# Antibody Fv substitutions against a DNA ligase BRCT domain

The target is the BRCT domain of DNA ligase from Wolinella succinogenes: PQDSPIAGKSFVITGTLSAPREHFVELLTSLGAKVVSSVSKKSDFLLYGESAGSKLEKARELGVRCVNEEELGEILES

Starting Fv, numbered sequentially along each chain: VH: EVQLVESGGGLVQPGGSLRLSCAASGFTSRAYEMVWVRQAPGKGLEWVAFIKSYNGKKYYADTMKGRFTISRDNSKNTLYLQMNSLRAEDTAVYYCTRLHVGLLHRVVWGQGTLVTVSS VL: DIQMTQSPSSLSASVGDRVTITCSASSSYNYFYWYQQKPGKSPKPWIYRATNLASGVPSRFSGSGSGTDFTLTISSLQPEDFATYYCQHPGMESYTFGQGTKVEIK

Modelled complex:
Amino acid sequence: PQDSPIAGKSFVITGTLSAPREHFVELLTSLGAKVVSSVSKKSDFLLYGESAGSKLEKARELGVRCVNEEELGEILES
Amino acid sequence: EVQLVESGGGLVQPGGSLRLSCAASGFTSRAYEMVWVRQAPGKGLEWVAFIKSYNGKKYYADTMKGRFTISRDNSKNTLYLQMNSLRAEDTAVYYCTRLHVGLLHRVVWGQGTLVTVSS
Amino acid sequence: DIQMTQSPSSLSASVGDRVTITCSASSSYNYFYWYQQKPGKSPKPWIYRATNLASGVPSRFSGSGSGTDFTLTISSLQPEDFATYYCQHPGMESYTFGQGTKVEIK
């Protein structure tokens, strides 16, 4: 079991990030999170980059917490 | 304030050992990837070893050939580098660094500690 | 490990010149960092995620590139820009730096 701040949390990844999606999938899963393909009200986070499109809008409508890379870094420090 | 302070450097003979320490303050070191980077006199930066945030997985540059061990004591907020079987080419300033994905402005470097390997 | 090739290894230019430093990675990645280091000092963050200037970095600096080829540009070189610049590619299992480019002012 991981004791990271995101252990057990689910993430959706969307948009263009600073590194390939695989890098972020590996980062998140190494810290105990899961990456899922679709936004739902059960999703804990949406990690978004540039041109995030409809998944970002849907996440906001569903009240899913939306974070960019800088905000993800802040969460990991907490 | 965020600070990294390295210690433990010095003069050592070839084949000897040293343990470097990096005391972290102002932040929780286990939340970050912590890295040892060295710089030989007049040369460029070379990563030595790093330890992942939280899960503590360790990685080493190929050139260390199993001679160096990175570790972290979370209760003391301190990073270590155990260096064994030292060679003249290991002479360098050793820096401790704090890294974070996507946030270069959160990068912190210590002042460095000099290791000199000479007969 | 990712291989990083930085060019040139050194250059000498006049105040006001446009200076370009390049860095090539052995694999495609948009995750690129630049550092500035002055003699006797620890490296300073300079450009993150290829194009974003770190806090306090003058606007005459810019970063560009994607995939495997990245560029740091100084549009009008100033005396305080004397330093060695390093590119860095943090990988999943490595933290490779380029060899460095020493910039000297004539």
């Amino acid at each position: 079991p991981q004791d990271s701040p995101i252990a057990g949390k689910s993430f959706v990844i969307t948009g263009t990030l600073s590194a390939p999606r695989e890098h972020f999938v590996e980062l998140l899963t190494s810290l105990g999170a899961k990456v899922v393909s679709s936004v739902s009200k059960k999703s804990d986070f949406l990690l978004y980059g540039e041109s995030a499109g409809s998944k970002l809008e849907k996440a906001r409508e569903l009240g899913v917490r939306c974070v960019n890379e800088e905000e993800l870094g802040e969460i990991l420090e907490s | 304030e965020v600070q990294l302070v390295e210690s433990g450097g010095g003069l050592v003979q070839p084949g000897g050992s040293l343990r470097l320490s990096c005391a972290a303050s102002g932040f929780t070191s286990r939340a970050y990837e912590m890295v040892w980077v060295r710089q030989a006199p007049g040369k460029g930066l070379e990563w030595v070893a790093f330890i992942k945030s939280y899960n503590g997985k360790k990685y080493y540059a190929d050139t260390m050939k199993g001679r160096f061990t990175i570790s972290r004591d979370n209760s003391k907020n301190t990073l270590y580098l155990q260096m064994n079987s030292l060679r003249a080419e290991d002479t360098a300033v050793y820096y401790c660094t704090r890294l974070h994905v996507g946030l270069l402005h959160r990068v912190v470097w210590g002042q460095g500690t000099l290791v000199t390997v000479s007969s | 490990d990712i291989q990083m090739t930085q060019s040139p290894s050194s250059l000498s230019a006049s105040v006001g010149d446009r200076v370009t430093i390049t860095c090539s990675a052995s694999s495609s990645y948009n995750y690129f960092y630049w550092y500035q280091q002055k003699p006797g000092k620890s490296p300073k963050p300079w450009i993150y995620r290829a194009t974003n200037l770190a806090s306090g970095v003058p606007s005459r600096f810019s970063g560009s590139g994607s995939g495997t080829d990245f560029t740091l540009t100084i549009s009008s070189l100033q005396p305080e820009d004397f330093a060695t610049y390093y590119c860095q590619h943090p990988g999943m299992e490595s933290y490779t730096f380029g060899q460095g480019t020493k910039v000297e002012i004539k």

All structures and binding outcomes here are computed predictions, with no measured affinities behind them.

1. The first candidate combines heavy-chain p.Asn55Gly with light-chain p.Arg49His. Asn55, in CDR-H2, hydrogen-bonds to the backbone of target Ser30, while Arg49, in CDR-L2, rests against target Ser18. The modelled interface is essentially unchanged, and the starting design remains the parent sequence. Gly55 makes no lasting contact, but His49 bonds to the Ser18 backbone and lies against target Ala19, so a loss and a gain may cancel.

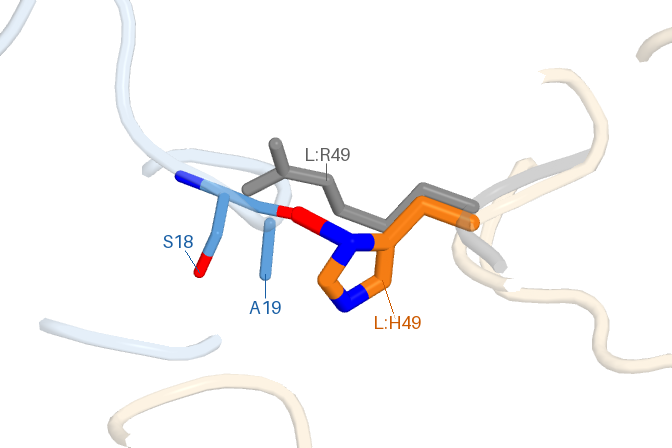
Light-chain p.Arg49His beside target Ser18 and Ala19, with the old side chain gray, the new one orange and target residues blue. Here and below, any dashes link polar atoms that lie close in one sampled model; only those that persist from model to model count as bonds in the text.

2. Light-chain p.Tyr31Arg is paired with p.Met92Tyr on the same chain. Tyr31, in CDR-L1, covers target loop residues Ser18 and Ala19, and Met92, in CDR-L3, lies along target helix residues Glu22, His23 and Glu26. The modelled interface deteriorates, and neither substitution is kept. The complex cannot be placed reliably, so there are no new contacts to interpret and neither change can be singled out.

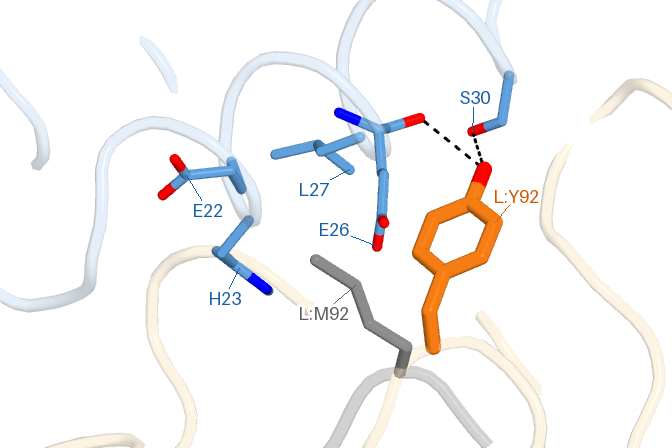
Light-chain p.Met92Tyr with target Glu22, His23, Glu26, Leu27 and Ser30.

3. This candidate carries heavy-chain p.Ala31Gln and p.Tyr54Arg. Ala31, in CDR-H1, touches target Glu77. Tyr54, in CDR-H2, sits against target Ser4, Pro5 and Leu31 and hydrogen-bonds to the Leu76 backbone. The result is a poorer modelled interface, and the parent sequence stands. No dependable binding arrangement emerges. A charged, flexible arginine may replace an aromatic ring poorly on this partly nonpolar patch, though Gln31 could also contribute.

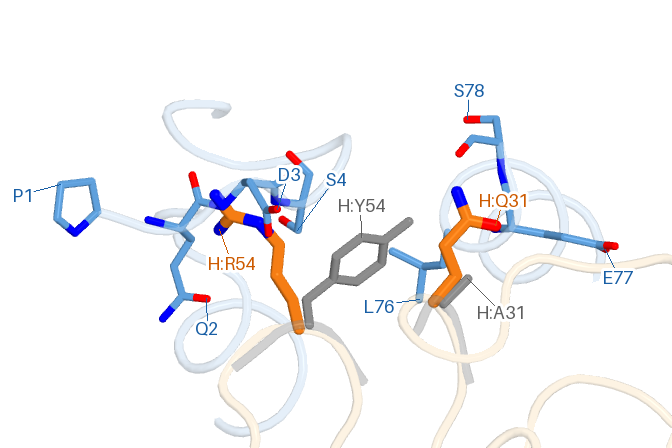
Heavy-chain p.Tyr54Arg and p.Ala31Gln on the parent's pose, near target Asp3, Ser4, Leu76 and Glu77.

4. Light-chain p.Tyr29Phe removes the hydroxyl from a CDR-L1 ring that lies on target Ala19 and Pro20. The modelled interface holds level, and the substitution is not adopted. Phe29 has no persistent contact, and light-chain Met92 loses target Glu26. Meanwhile, heavy-chain His100 gains a hydrogen bond to target Glu77, and heavy-chain Val101 reaches target Leu76. The contact at position 29 seems dispensable, or is offset by these gains.

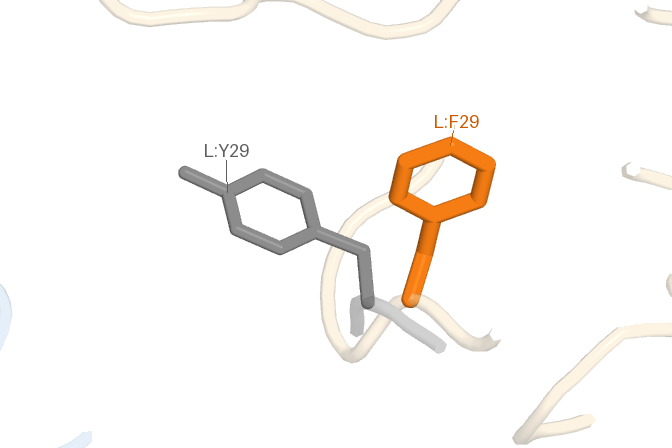
Light-chain p.Tyr29Phe, with no target residue near enough to draw.

5. Heavy-chain p.His105Ala comes with light-chain p.Tyr29Arg. His105, in CDR-H3, only grazes target Glu70, and Tyr29 contacts target Ala19 and Pro20. Here the modelled interface deteriorates, so both are dropped. The predicted placement is too uncertain for contacts to explain why. Even a residue with little target contact might help shape its loop, so His105 cannot be dismissed as a factor.

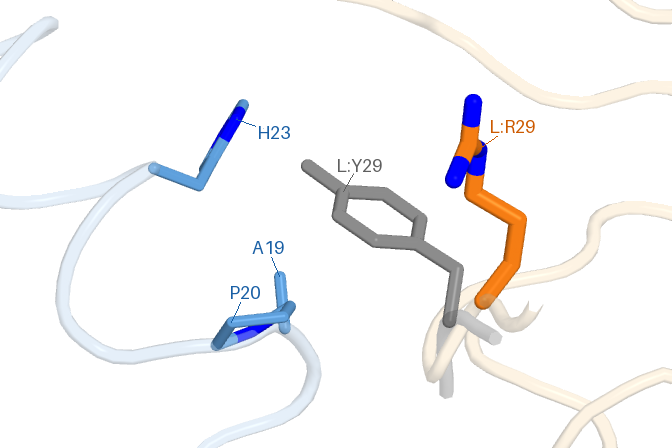
Light-chain p.Tyr29Arg on the parent's pose, near target Ala19, Pro20 and His23.

6. Both substitutions fall in CDR-H3: heavy-chain p.Val101Arg and p.Arg106Glu. Val101 rests on target His23, and Arg106 forms salt bridges with target Glu74 and Glu77. The modelled interface worsens, leaving the parent sequence in place. No reliable pose is found. Glu106 would plausibly be repelled by the acidic residues that arginine paired with, and Arg101 may be too large for the valine's space, but the effects are not separated.

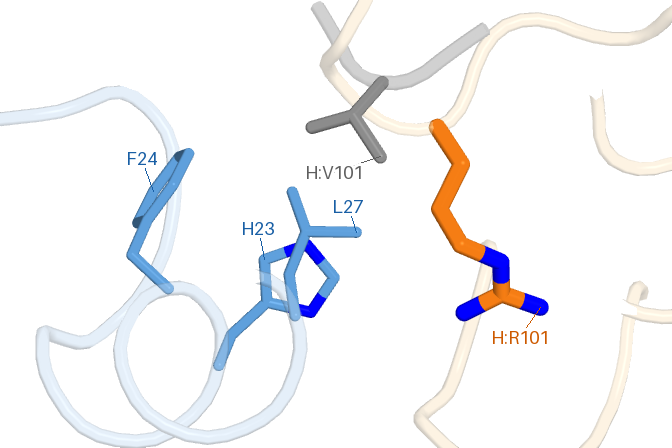
Heavy-chain p.Val101Arg on the parent's pose, near target His23, Phe24 and Leu27.

7. Heavy-chain p.Arg30Asn replaces the CDR-H1 residue that forms a salt bridge with target Asp3. Little changes in the quality of the modelled interface, and Arg30 stays. Asn30 is out of regular contact, and the Fv shifts. Heavy-chain Arg98 now pairs with target Glu77 and heavy-chain Ser53 bonds to target Ser30, while heavy-chain Ala31 and Tyr32 lose Glu77. Heavy-chain Glu33 also approaches the like-charged target Glu26. The rearrangement appears to be an even trade.

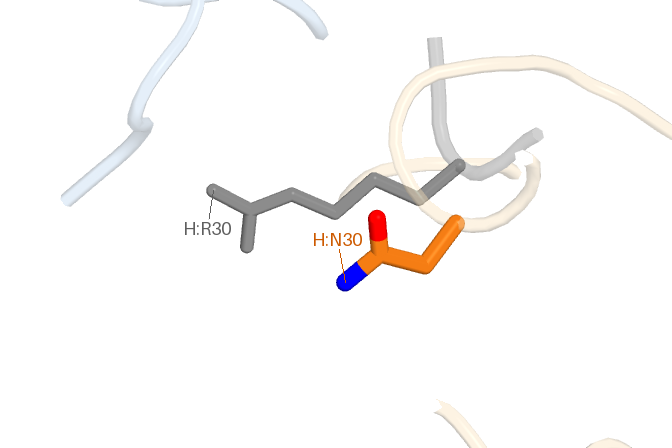
Heavy-chain p.Arg30Asn, with no target residue within drawing range.

8. Heavy-chain p.Gly102Ala adds a methyl group in CDR-H3, where glycine just brushes target Glu69. The modelled interface improves, and this candidate becomes the parent sequence. Ala102 lightly touches target Leu27 as well as Glu69. Such faint contacts explain little, but the methyl may begin to fill a nonpolar space, and alanine may restrain the loop more than glycine does.

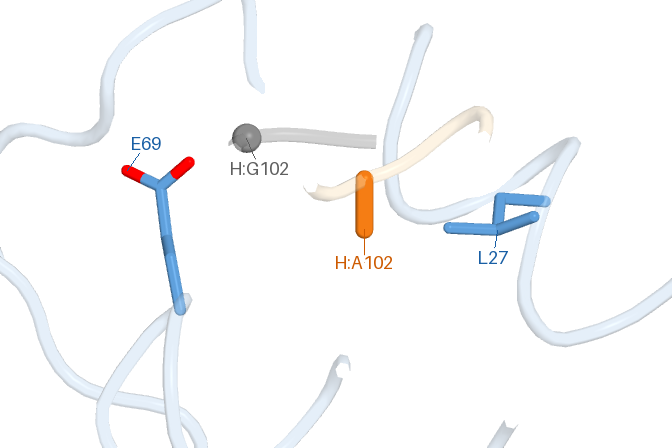
Heavy-chain p.Gly102Ala between target Leu27 and Glu69.

9. Light-chain p.Tyr31Gln and p.Met92Tyr are introduced together. Tyr31 lies over target Ser18 and Ala19, and Met92 over target His23 and Glu26. Against the new parent sequence the modelled interface deteriorates, and the pair is discarded. As in candidate 2, no trustworthy pose results. Both candidates remove Tyr31 and add Tyr92, so it remains unclear whether one change or the combination is responsible.

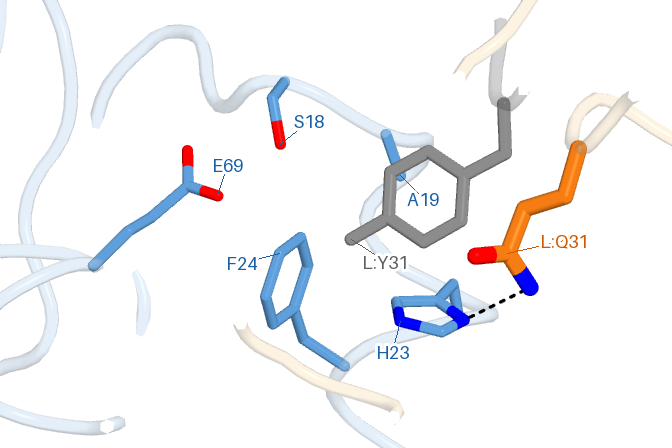
Light-chain p.Tyr31Gln with target Ser18, Ala19, His23, Phe24 and Glu69.

10. Heavy-chain p.Tyr54Trp and p.Leu103Tyr enlarge two contact residues. Tyr54 touches target Asp3, Ser4, Pro5 and Leu31 and bonds to the Leu76 backbone, while Leu103, in CDR-H3, sits on target Glu69 and Glu70. The modelled interface declines, and neither is retained. Trp54 preserves all of its predecessor's contacts except Asp3, but Tyr103 only skims Glu69. Lost packing at 103 is a plausible cause, although it is not tested alone.

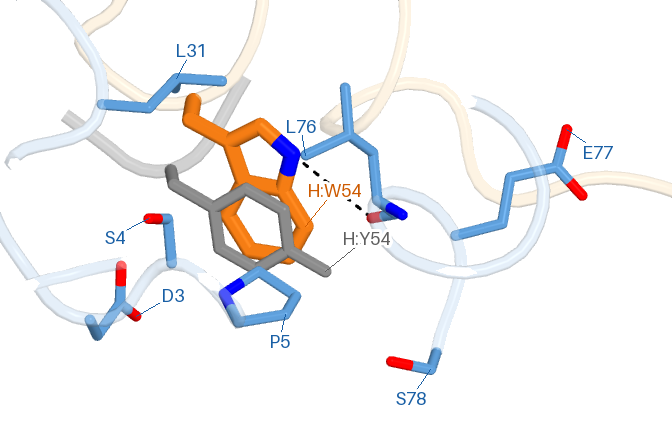
Heavy-chain p.Tyr54Trp with target Asp3, Ser4, Pro5, Leu31 and Leu76.

11. Heavy-chain p.Ala102Leu accompanies light-chain p.Met92Tyr. Ala102 is in marginal contact with target Leu27 and Glu69, and Met92 lies against target His23 and Glu26. The modelled interface improves greatly, and both pass into the parent sequence. Leu102 nestles among target Phe24, Leu27, Glu69, Leu72 and Gly73, a largely hydrophobic pocket between helices. Tyr92 spans target Glu22, His23 and Glu26. The Fv also repositions: heavy-chain Tyr54 leaves target Ser4 for Glu26 and Leu27, and heavy-chain Ser29 replaces Tyr32 in bonding to target Glu77. Burying leucine is an attractive explanation, but the gain belongs to the pair. Tyr92, present in two poorer candidates, is evidently acceptable in this setting.

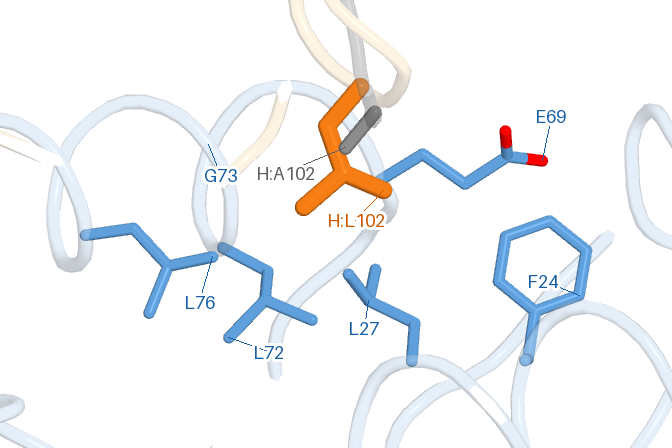
Heavy-chain p.Ala102Leu among target Phe24, Leu27, Glu69, Leu72, Gly73 and Leu76.

12. Heavy-chain p.Leu102Pro and p.Leu103Pro put consecutive prolines in CDR-H3. Leu102 occupies the pocket, and Leu103 lies along target Glu70, Gly73 and Glu74. A sharp deterioration of the modelled interface follows, and the leucines stay. Pro102 moves toward target Ala19, His23 and Phe24, with a backbone hydrogen bond to His23, while Pro103 takes over the pocket. The Fv shifts, breaking the link from heavy-chain Ser29 to target Glu77 and those from heavy-chain Lys52 and Tyr54 to target Glu26. The prolines probably force a loop shape that fills the pocket at the expense of surrounding contacts.

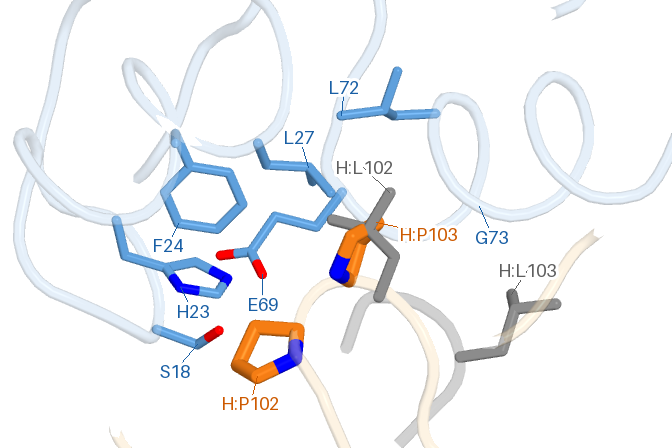
Heavy-chain p.Leu102Pro and p.Leu103Pro near target His23, Phe24, Leu27, Glu69, Leu72 and Gly73.

13. This candidate has heavy-chain p.His100Lys and light-chain p.Tyr92His. His100, in CDR-H3, lies against target Glu77 and hydrogen-bonds to it, while Tyr92 covers target Glu22, His23 and Glu26. The modelled interface deteriorates markedly, and both are rejected. Despite its positive charge, Lys100 does not pair with Glu77 and merely grazes target Leu76. His92 touches His23, Glu26 and Leu27 but loses Glu22. The Fv moves and sheds the heavy-chain Ser29, Lys52 and Tyr54 contacts lost in candidate 12, suggesting that one or both original rings help hold its orientation.

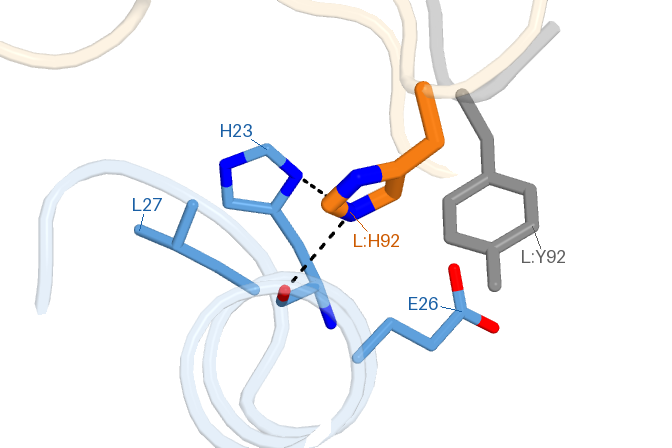
Light-chain p.Tyr92His with target His23, Glu26 and Leu27.

14. Heavy-chain p.Arg30Leu is combined with light-chain p.Tyr29Lys. Arg30 now bonds to the backbone of target Ser30, and Tyr29 rests on target Ala19 and Pro20. The modelled interface neither improves nor deteriorates appreciably, so the parent sequence is unchanged. Leu30 settles against target Leu31, and Lys29 finds no stable partner. Light-chain Arg49 gains a salt bridge with target Glu70, while light-chain Tyr92 loses target Glu26. Together with candidates 4 and 7, this suggests some latitude at both substituted positions.

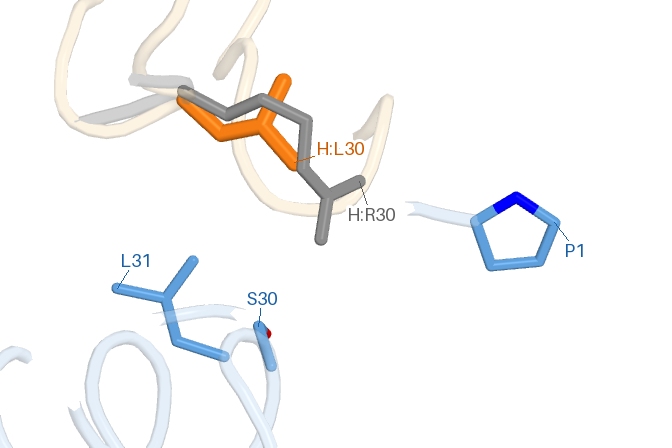
Heavy-chain p.Arg30Leu near target Pro1, Ser30 and Leu31.

15. Heavy-chain p.Leu102Phe alone changes the residue enclosed by target Phe24, Leu27, Glu69, Leu72 and Gly73. The modelled interface is much poorer, and Leu102 is kept. Phe102 still meets Phe24, Leu27 and Leu72 and adds Leu76, but loses Glu69 and Gly73. The Fv slides back toward target Asp3 and Ser4, again giving up heavy-chain contacts with target Glu26 and Glu77. This single substitution shows that hydrophobicity is not enough in the predictions. The rigid ring probably fits the pocket less well than branched leucine.

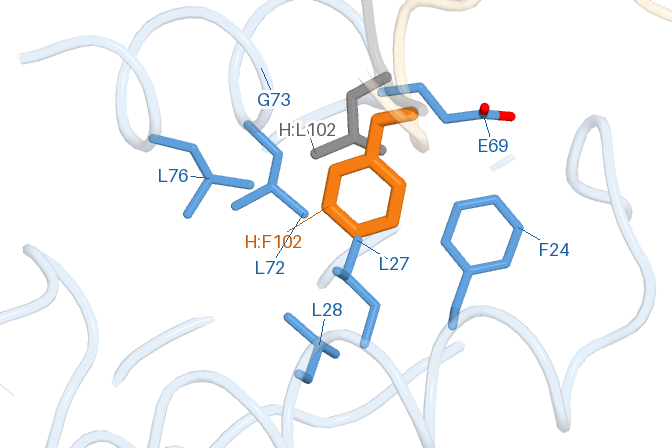
Heavy-chain p.Leu102Phe among target Phe24, Leu27, Glu69, Leu72, Gly73 and Leu76.

16. Light-chain p.Tyr31Trp comes with light-chain p.Ala54Met. Tyr31 lies on target Ser18 and Ala19, whereas Ala54, in CDR-L2, has no regular target contact. The modelled interface improves, making this the parent sequence. Trp31 contacts Ser18 and His23 of the target and forms a backbone-to-backbone hydrogen bond with Ser18. Heavy-chain Val101 also regains His23. Met54 stays clear of the target, so better seating of CDR-L1 is a plausible reason, although an indirect effect of methionine is not excluded.

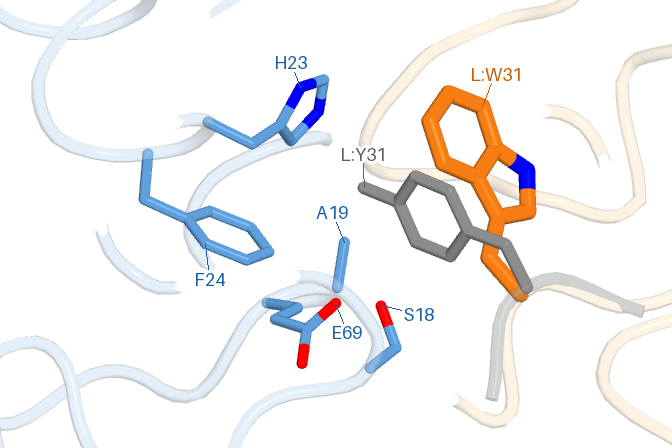
Light-chain p.Tyr31Trp with target Ser18, Ala19, His23, Phe24 and Glu69.

17. Heavy-chain p.Leu104Pro is paired with light-chain p.Tyr29His. Leu104, in CDR-H3, glances off target Ser18, and Tyr29 stretches across target Ser18, Ala19 and Pro20. The modelled interface deteriorates, and neither is carried forward. Pro104 has no consistent contact, and His29 only brushes Pro20. Light-chain Asn30 loses its backbone bond to Ser18, and heavy-chain Val101 leaves target His23, although heavy-chain Arg106 gains a salt bridge with target Glu74. Since position 29 has tolerated lost contacts before, proline may be distorting CDR-H3, but this is not isolated.

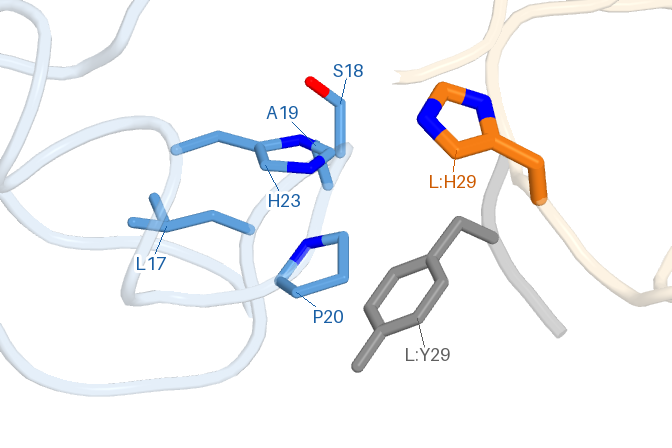
Light-chain p.Tyr29His near target Ser18, Ala19, Pro20 and His23.

18. Light-chain p.Trp31Gln replaces the ring that touches target Ser18 and His23, at a position whose backbone bonds to Ser18. The modelled interface is about as good as before, and the parent sequence keeps Trp31. Gln31 loses His23 but preserves both the packing and the backbone bond at Ser18, while heavy-chain Leu102 adds target Leu76. The backbone pairing may therefore matter more than the large ring. Gln31 with Tyr92 fared poorly in candidate 9, so its effect appears to depend on the rest of the Fv, which now includes heavy-chain Leu102 and light-chain Met54.

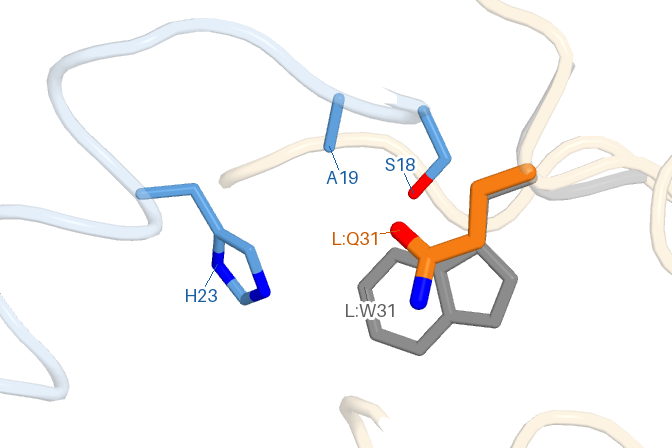
Light-chain p.Trp31Gln with target Ser18, Ala19 and His23.

The best design overall is candidate 16: VH: EVQLVESGGGLVQPGGSLRLSCAASGFTSRAYEMVWVRQAPGKGLEWVAFIKSYNGKKYYADTMKGRFTISRDNSKNTLYLQMNSLRAEDTAVYYCTRLHVLLLHRVVWGQGTLVTVSS VL: DIQMTQSPSSLSASVGDRVTITCSASSSYNWFYWYQQKPGKSPKPWIYRATNLMSGVPSRFSGSGSGTDFTLTISSLQPEDFATYYCQHPGYESYTFGQGTKVEIK

It differs from the start by heavy-chain p.Gly102Leu and light-chain p.Tyr31Trp, p.Ala54Met and p.Met92Tyr. Its modelled interface is far better than the starting one and is predicted with confidence.

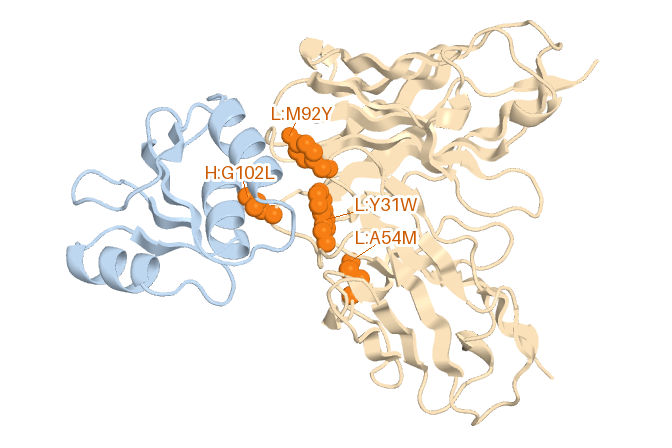
The final complex, with the target pale blue, the Fv pale orange and side chains that differ from the start as orange spheres.

Against this target, the predictions favor a branched aliphatic side chain in the pocket formed by Phe24, Leu27, Glu69, Leu72 and Gly73. Leucine at heavy-chain 102 supplies it, flanked by Val101 on target His23 and Leu27, and Leu103 on target Glu70 and Gly73.

Around the pocket, the favored designs meet acidic residues with hydrogen-bond donors and positive charges. Target Glu26 receives salt bridges from heavy-chain Lys52 and Lys57 and hydrogen bonds from heavy-chain Asn55 and light-chain Tyr92. Target Glu77 bonds to heavy-chain Ser29 and His100, and target Glu69 pairs with light-chain Arg49. Tyrosines at heavy-chain 54 and light-chain 92 cover the helix from target Glu22 to Ser30. At target Ser18, the backbones of light-chain residues 30 and 31 provide hydrogen bonds, with either tryptophan or glutamine acceptable at 31. Heavy-chain 30 and light-chain 29 tolerate several side chains.

The predictions most clearly disfavor phenylalanine at heavy-chain 102. Evidence from paired substitutions also argues against prolines at heavy-chain 102 to 104, charge reversal at heavy-chain Arg106, and replacing heavy-chain His100 and light-chain Tyr92 together.